Engineer: The target is an ABM domain-containing protein from Actinomycetota: MFMDKVTTTRDAAEDVWRESRLLDDPPDSLLALLSWEEDGQVTTVSVWESAADRGQVAADRMLPLFERGVLGERHGSPHPVETVRIYLRP

The starting nanobody, numbered sequentially along its chain, is: QVQLQESGGGLVQPGGSLRLSCAASGDVSSIDVLGWYRQSPGKQRELVATITDGGGTNHVYSVKGRFTISRENAKNAWYLQMNSLKPEDTGVYYCHAFFWDNGHSWGQGTQVTVSS

Here is the predicted structure of the unmutated complex.
Amino acid sequence: MFMDKVTTTRDAAEDVWRESRLLDDPPDSLLALLSWEEDGQVTTVSVWESAADRGQVAADRMLPLFERGVLGERHGSPHPVETVRIYLRP
Amino acid sequence: QVQLQESGGGLVQPGGSLRLSCAASGDVSSIDVLGWYRQSPGKQRELVATITDGGGTNHVYSVKGRFTISRENAKNAWYLQMNSLKPEDTGVYYCHAFFWDNGHSWGQGTQVTVSS
Repeated sequence: MFMDKVTTTRDAAEDVWRESRLLDDPPDSLLALLSWEEDGQVTTVSVWESAADRGQVAADRMLPLFERGVLGERHGSPHPVETVRIYLRP
Repeated sequence: QVQLQESGGGLVQPGGSLRLSCAASGDVSSIDVLGWYRQSPGKQRELVATITDGGGTNHVYSVKGRFTISRENAKNAWYLQMNSLKPEDTGVYYCHAFFWDNGHSWGQGTQVTVSS
């Protein structure tokens, strides 16, 4: 499993979810997505079957949004976090 | 933060070949998609090819069969082999690293000129 974390504005996170269709049509490799807001920022933790699967979804869904100019300018390189323990119900 | 440096550009005759190289340094483990773009004079920068960690590649139609993107994980480098070059391939070629939430790193560019 591969887990990453990113913190953005709420608008940035919602744009990504809506345009990438990650929640409406989740790829099989996306095992979990957790997101919460505090102090006006949204933190999202995503769990993937592998880093390679996440990279493929980035190529298939995220890069085309950049090419079309759909996503606004935003910072953020989600970064891997060391996983101590995760349990996902089968 | 990722720094990218291209090399391998130059002047070549139509039908010739060049190999572009991109070396990455810094936090390279965070890169999601590696790629090459090009910009011809008076035009917008356009995607040429991409490669992912899993080795999946994509090439735009105009270069398919002539250009091949590849990577060398041990060196944090990726390459664009350009064969059967045409005058319309002339432009500045940029290596590119894409990060999930619309993060980008760009090299400085290397000139490719295809002229008889």

Analyst: Every structure and binding outcome here comes from computation rather than experiment.

Engineer: If T52W in CDR2 is the only difference from the starting design, does binding stay the same?

Analyst: No, it is predicted to decrease. The binder's Thr52 hydrogen-bonds to and rests against target Gln56. With tryptophan the complex cannot be modelled reliably, perhaps because the ring is too bulky. The start remains the working design.

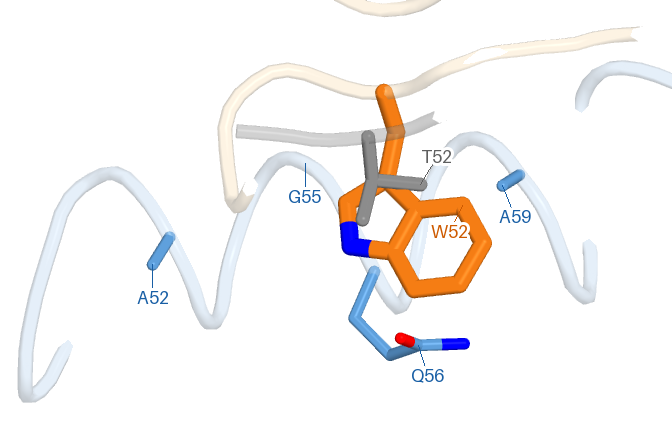
T52W near target Gln56 and Ala59, with the old side chain gray, the new one orange and target residues blue. These views use one predicted model apiece and draw its polar contacts as dashes; only those that persist from model to model count as bonds in the text.

Engineer: If we swap in F98H and F99Y in CDR3, does the binder hold on differently?

Analyst: Yes, it is predicted to lose hold, and its placement becomes uncertain. Binder Phe98 lies against target Met62 and Leu63, while Phe99 has no steady partner. Polar histidine may suit that greasy patch poorly, though the substitutions aren't separated.

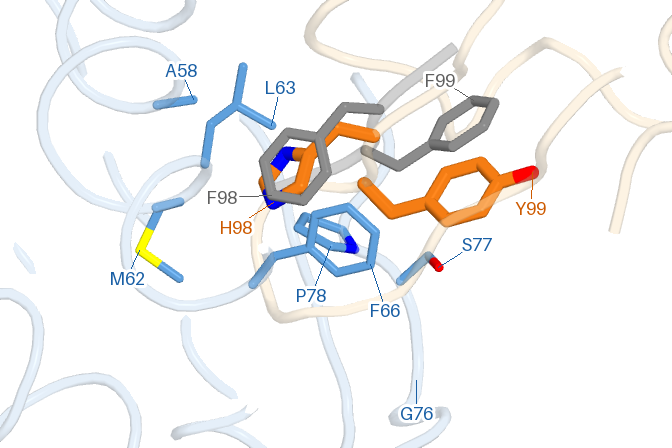
F98H and F99Y near target Met62, Leu63 and Pro78.

Engineer: Is the candidate with H104T, in CDR3, worse at binding?

Analyst: No, it is predicted to be better and becomes the working design. Threonine touches target Phe66, as histidine does. Binder His96 now reaches Phe66 too, and Phe98 reaches target Leu71, although contacts with target Pro78 go. The smaller side chain may let its neighbors settle closer.

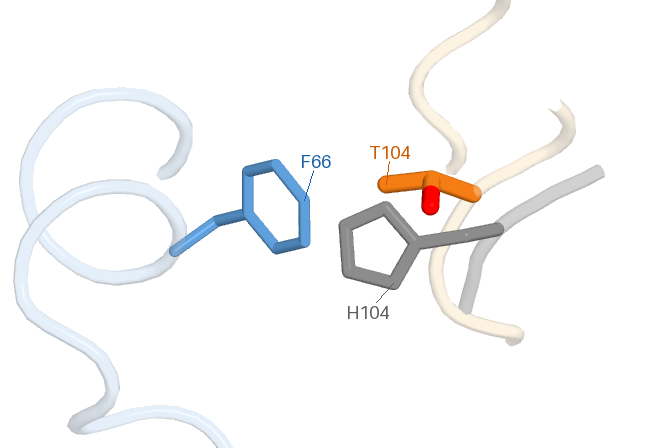
H104T beside target Phe66.

Engineer: With D53N in CDR2, is binding tightened or loosened?

Analyst: Greatly tightened, by the look of the prediction, so it carries forward. Aspartate only grazes target Ala52, whereas asparagine hydrogen-bonds to the backbone of target Ala51. Its amide can donate a hydrogen bond, which a carboxylate cannot. Binder Asp101 also loses both an unfavorable approach to target Asp4 and a salt bridge to target Arg54.

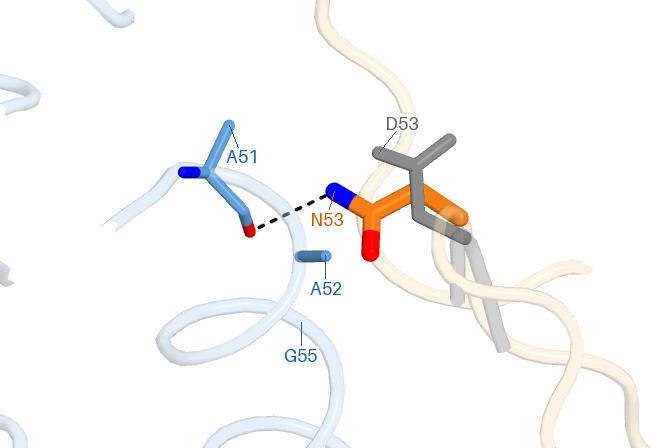
D53N beside target Ala51 and Ala52.

Engineer: Is it correct that F98Y outperforms the working design?

Analyst: Incorrect; it is predicted to underperform. Tyrosine keeps phenylalanine's contacts with target Met62, Leu63 and Phe66, but binder Asn102 loses its hold on target Leu71 and Gly72. The hydroxyl may fit badly in these nonpolar surroundings.

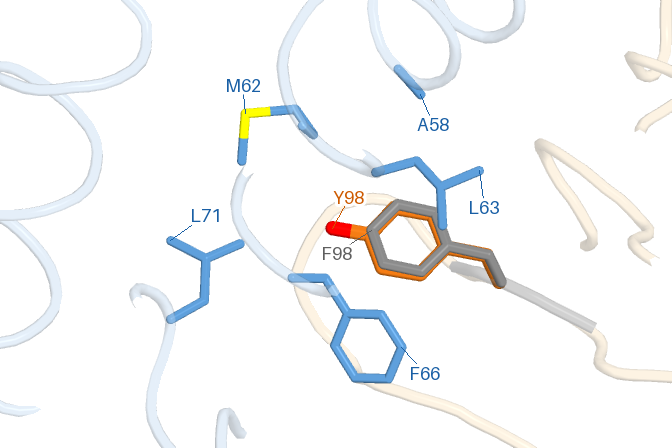
F98Y among target Met62, Leu63 and Phe66.

Engineer: Does F99I with N102Y, both in CDR3, outperform the working design?

Analyst: No, they are predicted to perform alike, so neither is kept. Binder Ile99 gains contact with target Pro78. Tyr102 gives up asparagine's contacts with target Leu71, Gly72 and Arg74 for a hydrogen bond to Asp4 and contact with Val6, Gly76 and Pro78. It looks like an even trade.

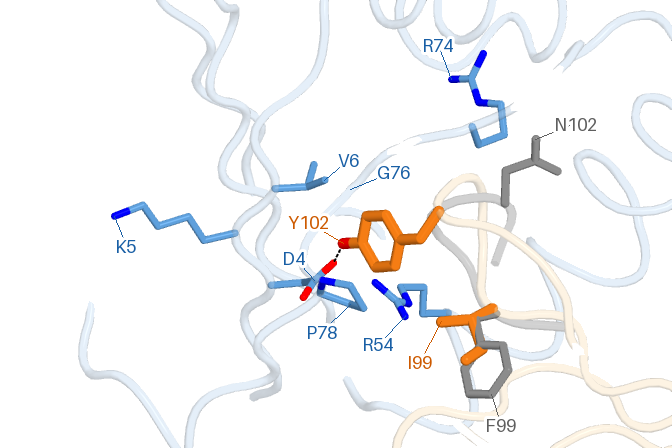
F99I and N102Y near target Asp4, Val6 and Pro78.

Engineer: If G54A in CDR2 is the only difference, does binding stay the same?

Analyst: No, computed binding decreases. Binder Gly54 just brushes target Ala52, and alanine presses against it. Added contact doesn't explain a loss; the loop may need glycine's small size or backbone freedom.

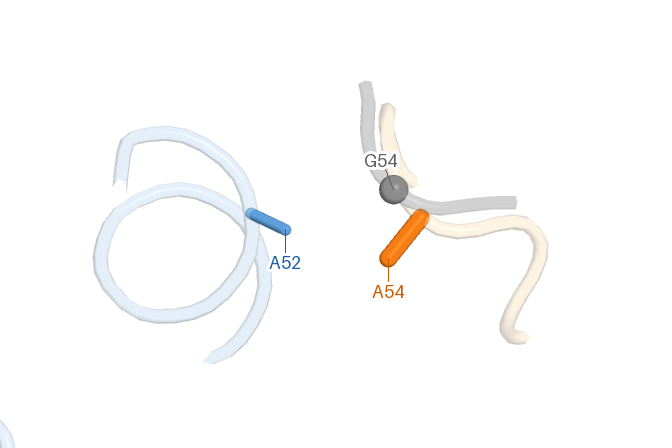
G54A beside target Ala52.

Engineer: If we swap in F99I and D101G in CDR3, does the hold change?

Analyst: Yes, it is predicted to hold better, and both carry forward. Binder Ile99 only skims target Arg74. Gly101 trades aspartate's contacts with target Val6 and Arg74 for backbone-to-backbone hydrogen bonds with His75 and Gly76. Glycine plausibly lets the two loops draw together, but neither substitution is tested alone.

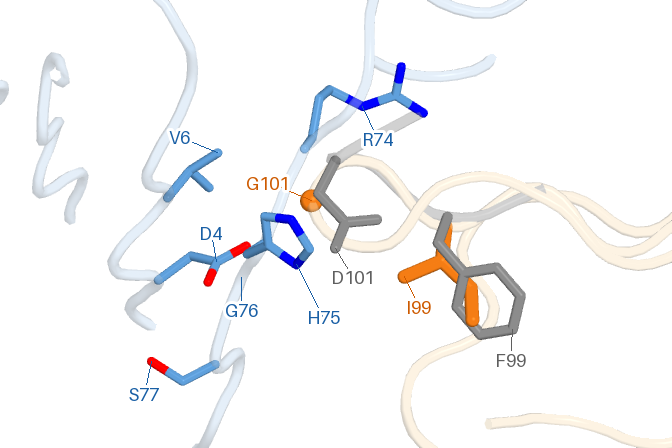
F99I and D101G near target Arg74, His75 and Gly76.

Engineer: Is the candidate with N58S in CDR2, plus N102Y and T104N in CDR3, worse?

Analyst: No, it is modelled as better and becomes the working design. Binder position 58 has no steady contact either way. Asn102 hydrogen-bonds to the backbone of target Gly76; Tyr102 pairs its backbone with His75 and Gly76, hydrogen-bonds to Arg74 and leans on Pro78. Binder Asn104 keeps threonine's contact with target Phe66 and adds hydrogen bonds to the Gly72 and Glu73 backbone. CDR3 now runs along that target loop, though credit belongs to the group.

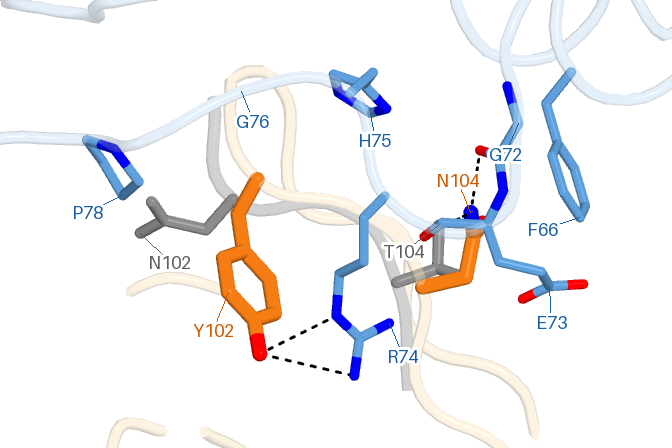
N102Y and T104N near target Phe66, Glu73, Arg74 and His75.

Engineer: With D32Q in CDR1, G56M in CDR2 and Y102D, is binding tightened or loosened?

Analyst: Greatly loosened, the prediction suggests. Binder Gln32 reduces the salt bridge with target Arg54 to a hydrogen bond, and Met56 rests on target Gln56, which glycine hardly meets. Binder Asp102 touches only target Gly76, without tyrosine's hydrogen bonds. Those losses probably outweigh the new contact.

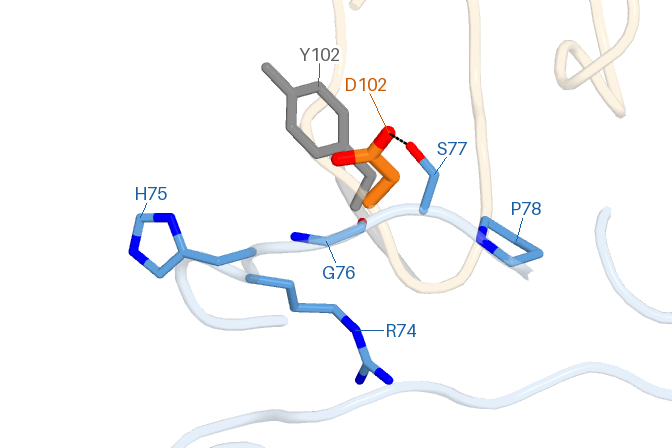
Y102D near target Arg74, His75 and Gly76.

Engineer: Is it correct that G56A, G101L and N104T together outperform the working design?

Analyst: Incorrect; they are expected to underperform. Binder Ala56, like glycine, scarcely reaches target Gln56. Leu101 meets target Val6, Val16 and Met62 but drops glycine's bonds to His75 and Ser77. Thr104 keeps target Phe66 but loses Gly72 and Glu73. New hydrophobic contact seems a poor exchange for those hydrogen bonds.

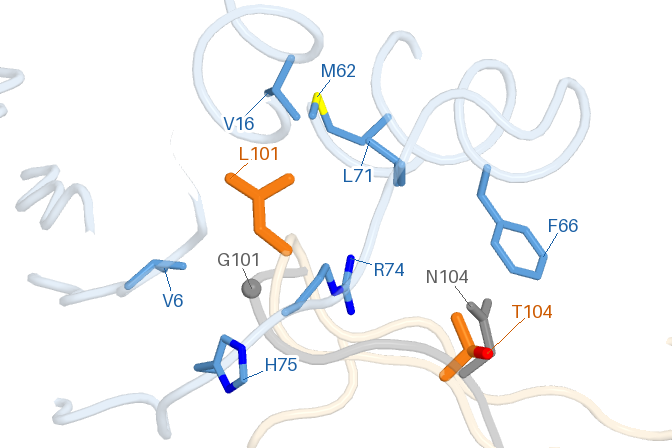
G101L and N104T near target Val6, Val16 and Phe66.

Engineer: Does N53D with G103S, in CDR3, outperform the working design?

Analyst: No, it is predicted to underperform badly. Binder Asp53 loses the hydrogen bond to target Ala51, while Ser103, like glycine, only skirts the loop around target Arg74. This agrees with the earlier gain from asparagine, though serine may contribute.

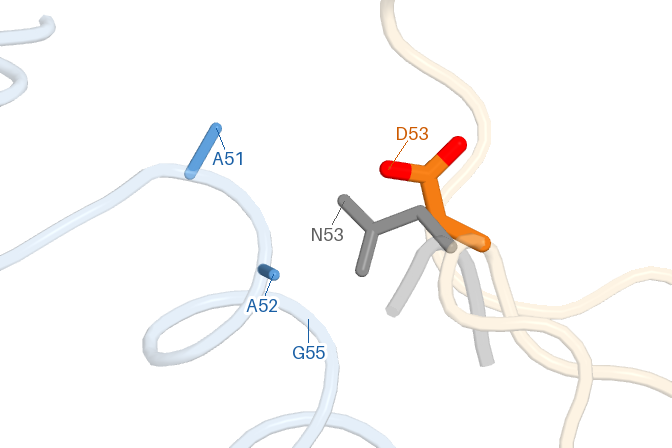
N53D near target Ala51 and Ala52.

Engineer: If F98K, Y102F and G103N are the only differences, does binding stay the same?

Analyst: No, predicted binding falls sharply, and no trustworthy arrangement emerges. Lysine would put a charge where binder Phe98 meets target Met62, Leu63 and Leu71, a likely culprit. But Tyr102 also loses its hydroxyl and Gly103 its flexibility, so the cause stays open.

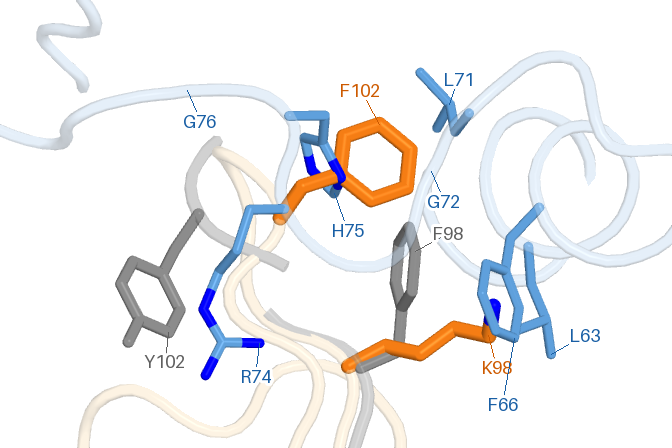
F98K and Y102F laid onto the working design's pose, near target Leu63, Leu71 and Arg74.

Engineer: If we swap in G101L alone, does the hold change?

Analyst: Yes, it is predicted to lose hold. Leucine reaches target Val6 and Val16 and bonds through its backbone to Gly76, but glycine's bonds to His75 and Ser77 go, as does binder Ile99's bond to His75. A side chain here seems to disturb the loop pairing.

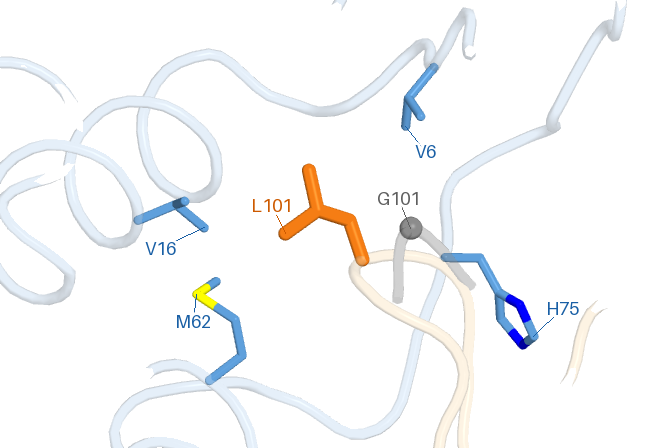
G101L near target Val6, Val16 and His75.

Engineer: Is the G54F candidate worse at binding?

Analyst: Yes, far worse in the prediction. The ring lies against target Ala51 and Ala52, where glycine hardly touches, but binder Thr52 loses target Gln56, and Phe98 and Ile99 lose target His75. The bulk may lever the binder out of place.

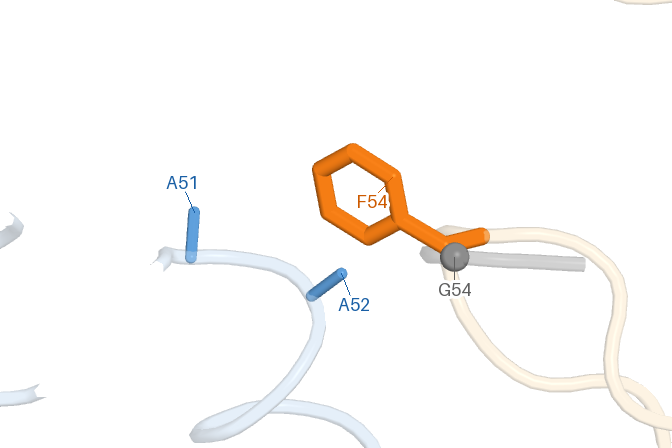
G54F against target Ala51 and Ala52.

Engineer: With G54S, is binding tightened or loosened?

Analyst: Loosened, going by the model. Serine only brushes target Ala52 and Gln56, and binder Asn53 loses its bond to target Ala51. Small, polar and bulky replacements all fare worse, suggesting this spot needs glycine itself.

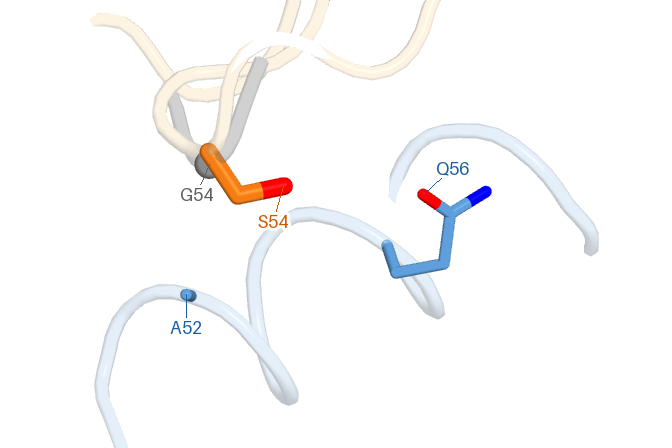
G54S near target Ala52 and Gln56.

Engineer: Is it correct that F98V outperforms the working design?

Analyst: Incorrect; it is predicted to do far worse. Phenylalanine spans target Ala58, Met62, Leu63, Leu71 and His75, whereas valine reaches only Phe66. The binder shifts, and its framework Tyr37 loses a hydrogen bond to target Glu67. Being hydrophobic is apparently insufficient without the ring's reach.

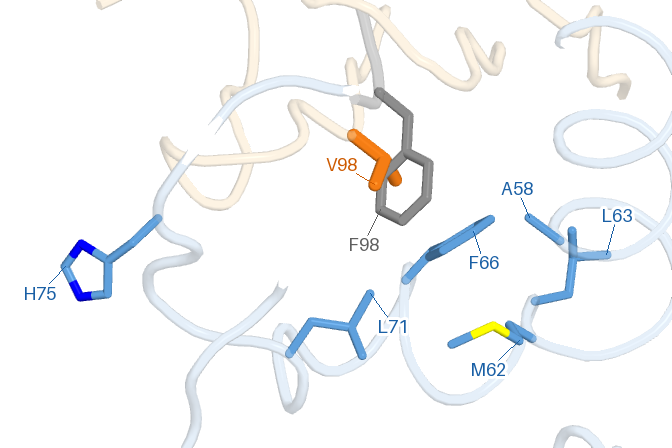
F98V near target Met62, Leu63, Phe66 and Leu71.

Engineer: Does G101S with N104F outperform the working design?

Analyst: No, its computed binding is much poorer. Binder Ser101 hydrogen-bonds to target Asp4 and touches Val6 and Pro78, while Phe104 meets target Leu63 and Phe66. Both abandon their hydrogen bonds to the target loop's backbone, which probably matter more.

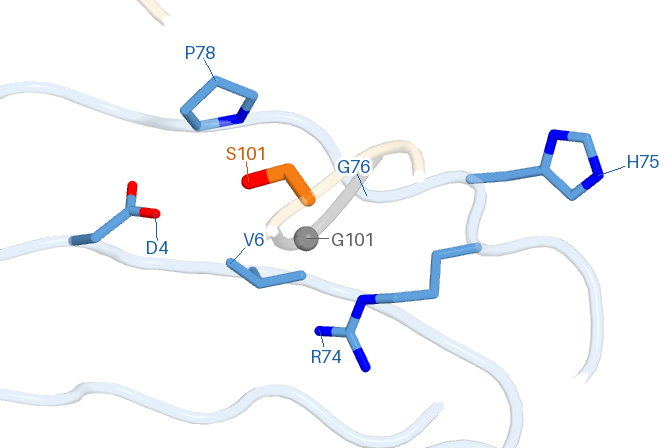
G101S near target Asp4, Val6 and Pro78.

Engineer: If W100Y in CDR3 is the only difference, does binding stay the same?

Analyst: No, it is predicted to decrease greatly. Binder Trp100 sits among target Leu22, Trp48, Arg54, Val57, Ala58 and Met62. Tyrosine keeps most of these but loses Leu22 and the backbone hydrogen bond to Arg54. The smaller ring probably underfills the pocket.

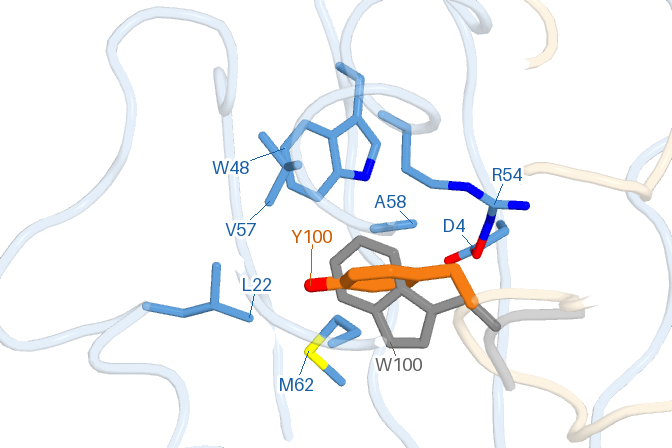
W100Y among target Leu22, Trp48, Arg54 and Met62.

Engineer: Which design comes out best overall?

Analyst: The one carrying D53N, N58S, F99I, D101G, N102Y and H104N, the last by way of threonine. Its interface is confidently modelled, and its predicted binding far exceeds the start's: QVQLQESGGGLVQPGGSLRLSCAASGDVSSIDVLGWYRQSPGKQRELVATITNGGGTSHVYSVKGRFTISRENAKNAWYLQMNSLKPEDTGVYYCHAFIWGYGNSWGQGTQVTVSS

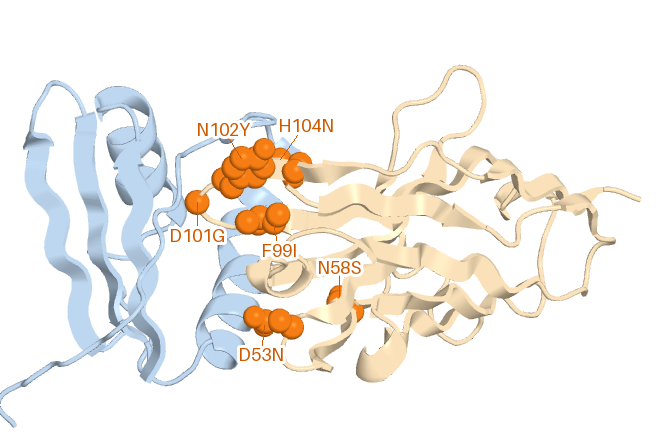
The final complex, target pale blue and binder pale orange, with side chains that differ from the start as orange spheres.

Engineer: What does this target want from a binder?

Analyst: The predictions favor large hydrophobic anchors in CDR3: Trp100 in the pocket by target Leu22 and Trp48, and Phe98 against target Met62, Leu63 and Leu71. Around them, they favor flexible Gly101, aromatic Tyr102 and the amide of Asn104, hydrogen-bonding along the target loop from Gly72 to Ser77.

In CDR2 they favor compact Thr52, Asn53 donating to the backbone of target Ala51, and glycine at 54. The best design also retains binder Asp32's salt bridge to target Arg54 and Tyr37's hydrogen bond to target Glu67, though neither is tested alone.

They disfavor smaller or more polar anchors, bulk at binder positions 52 and 101, side chains at 54, aspartate at 53, and extra contact bought at the cost of backbone hydrogen bonds.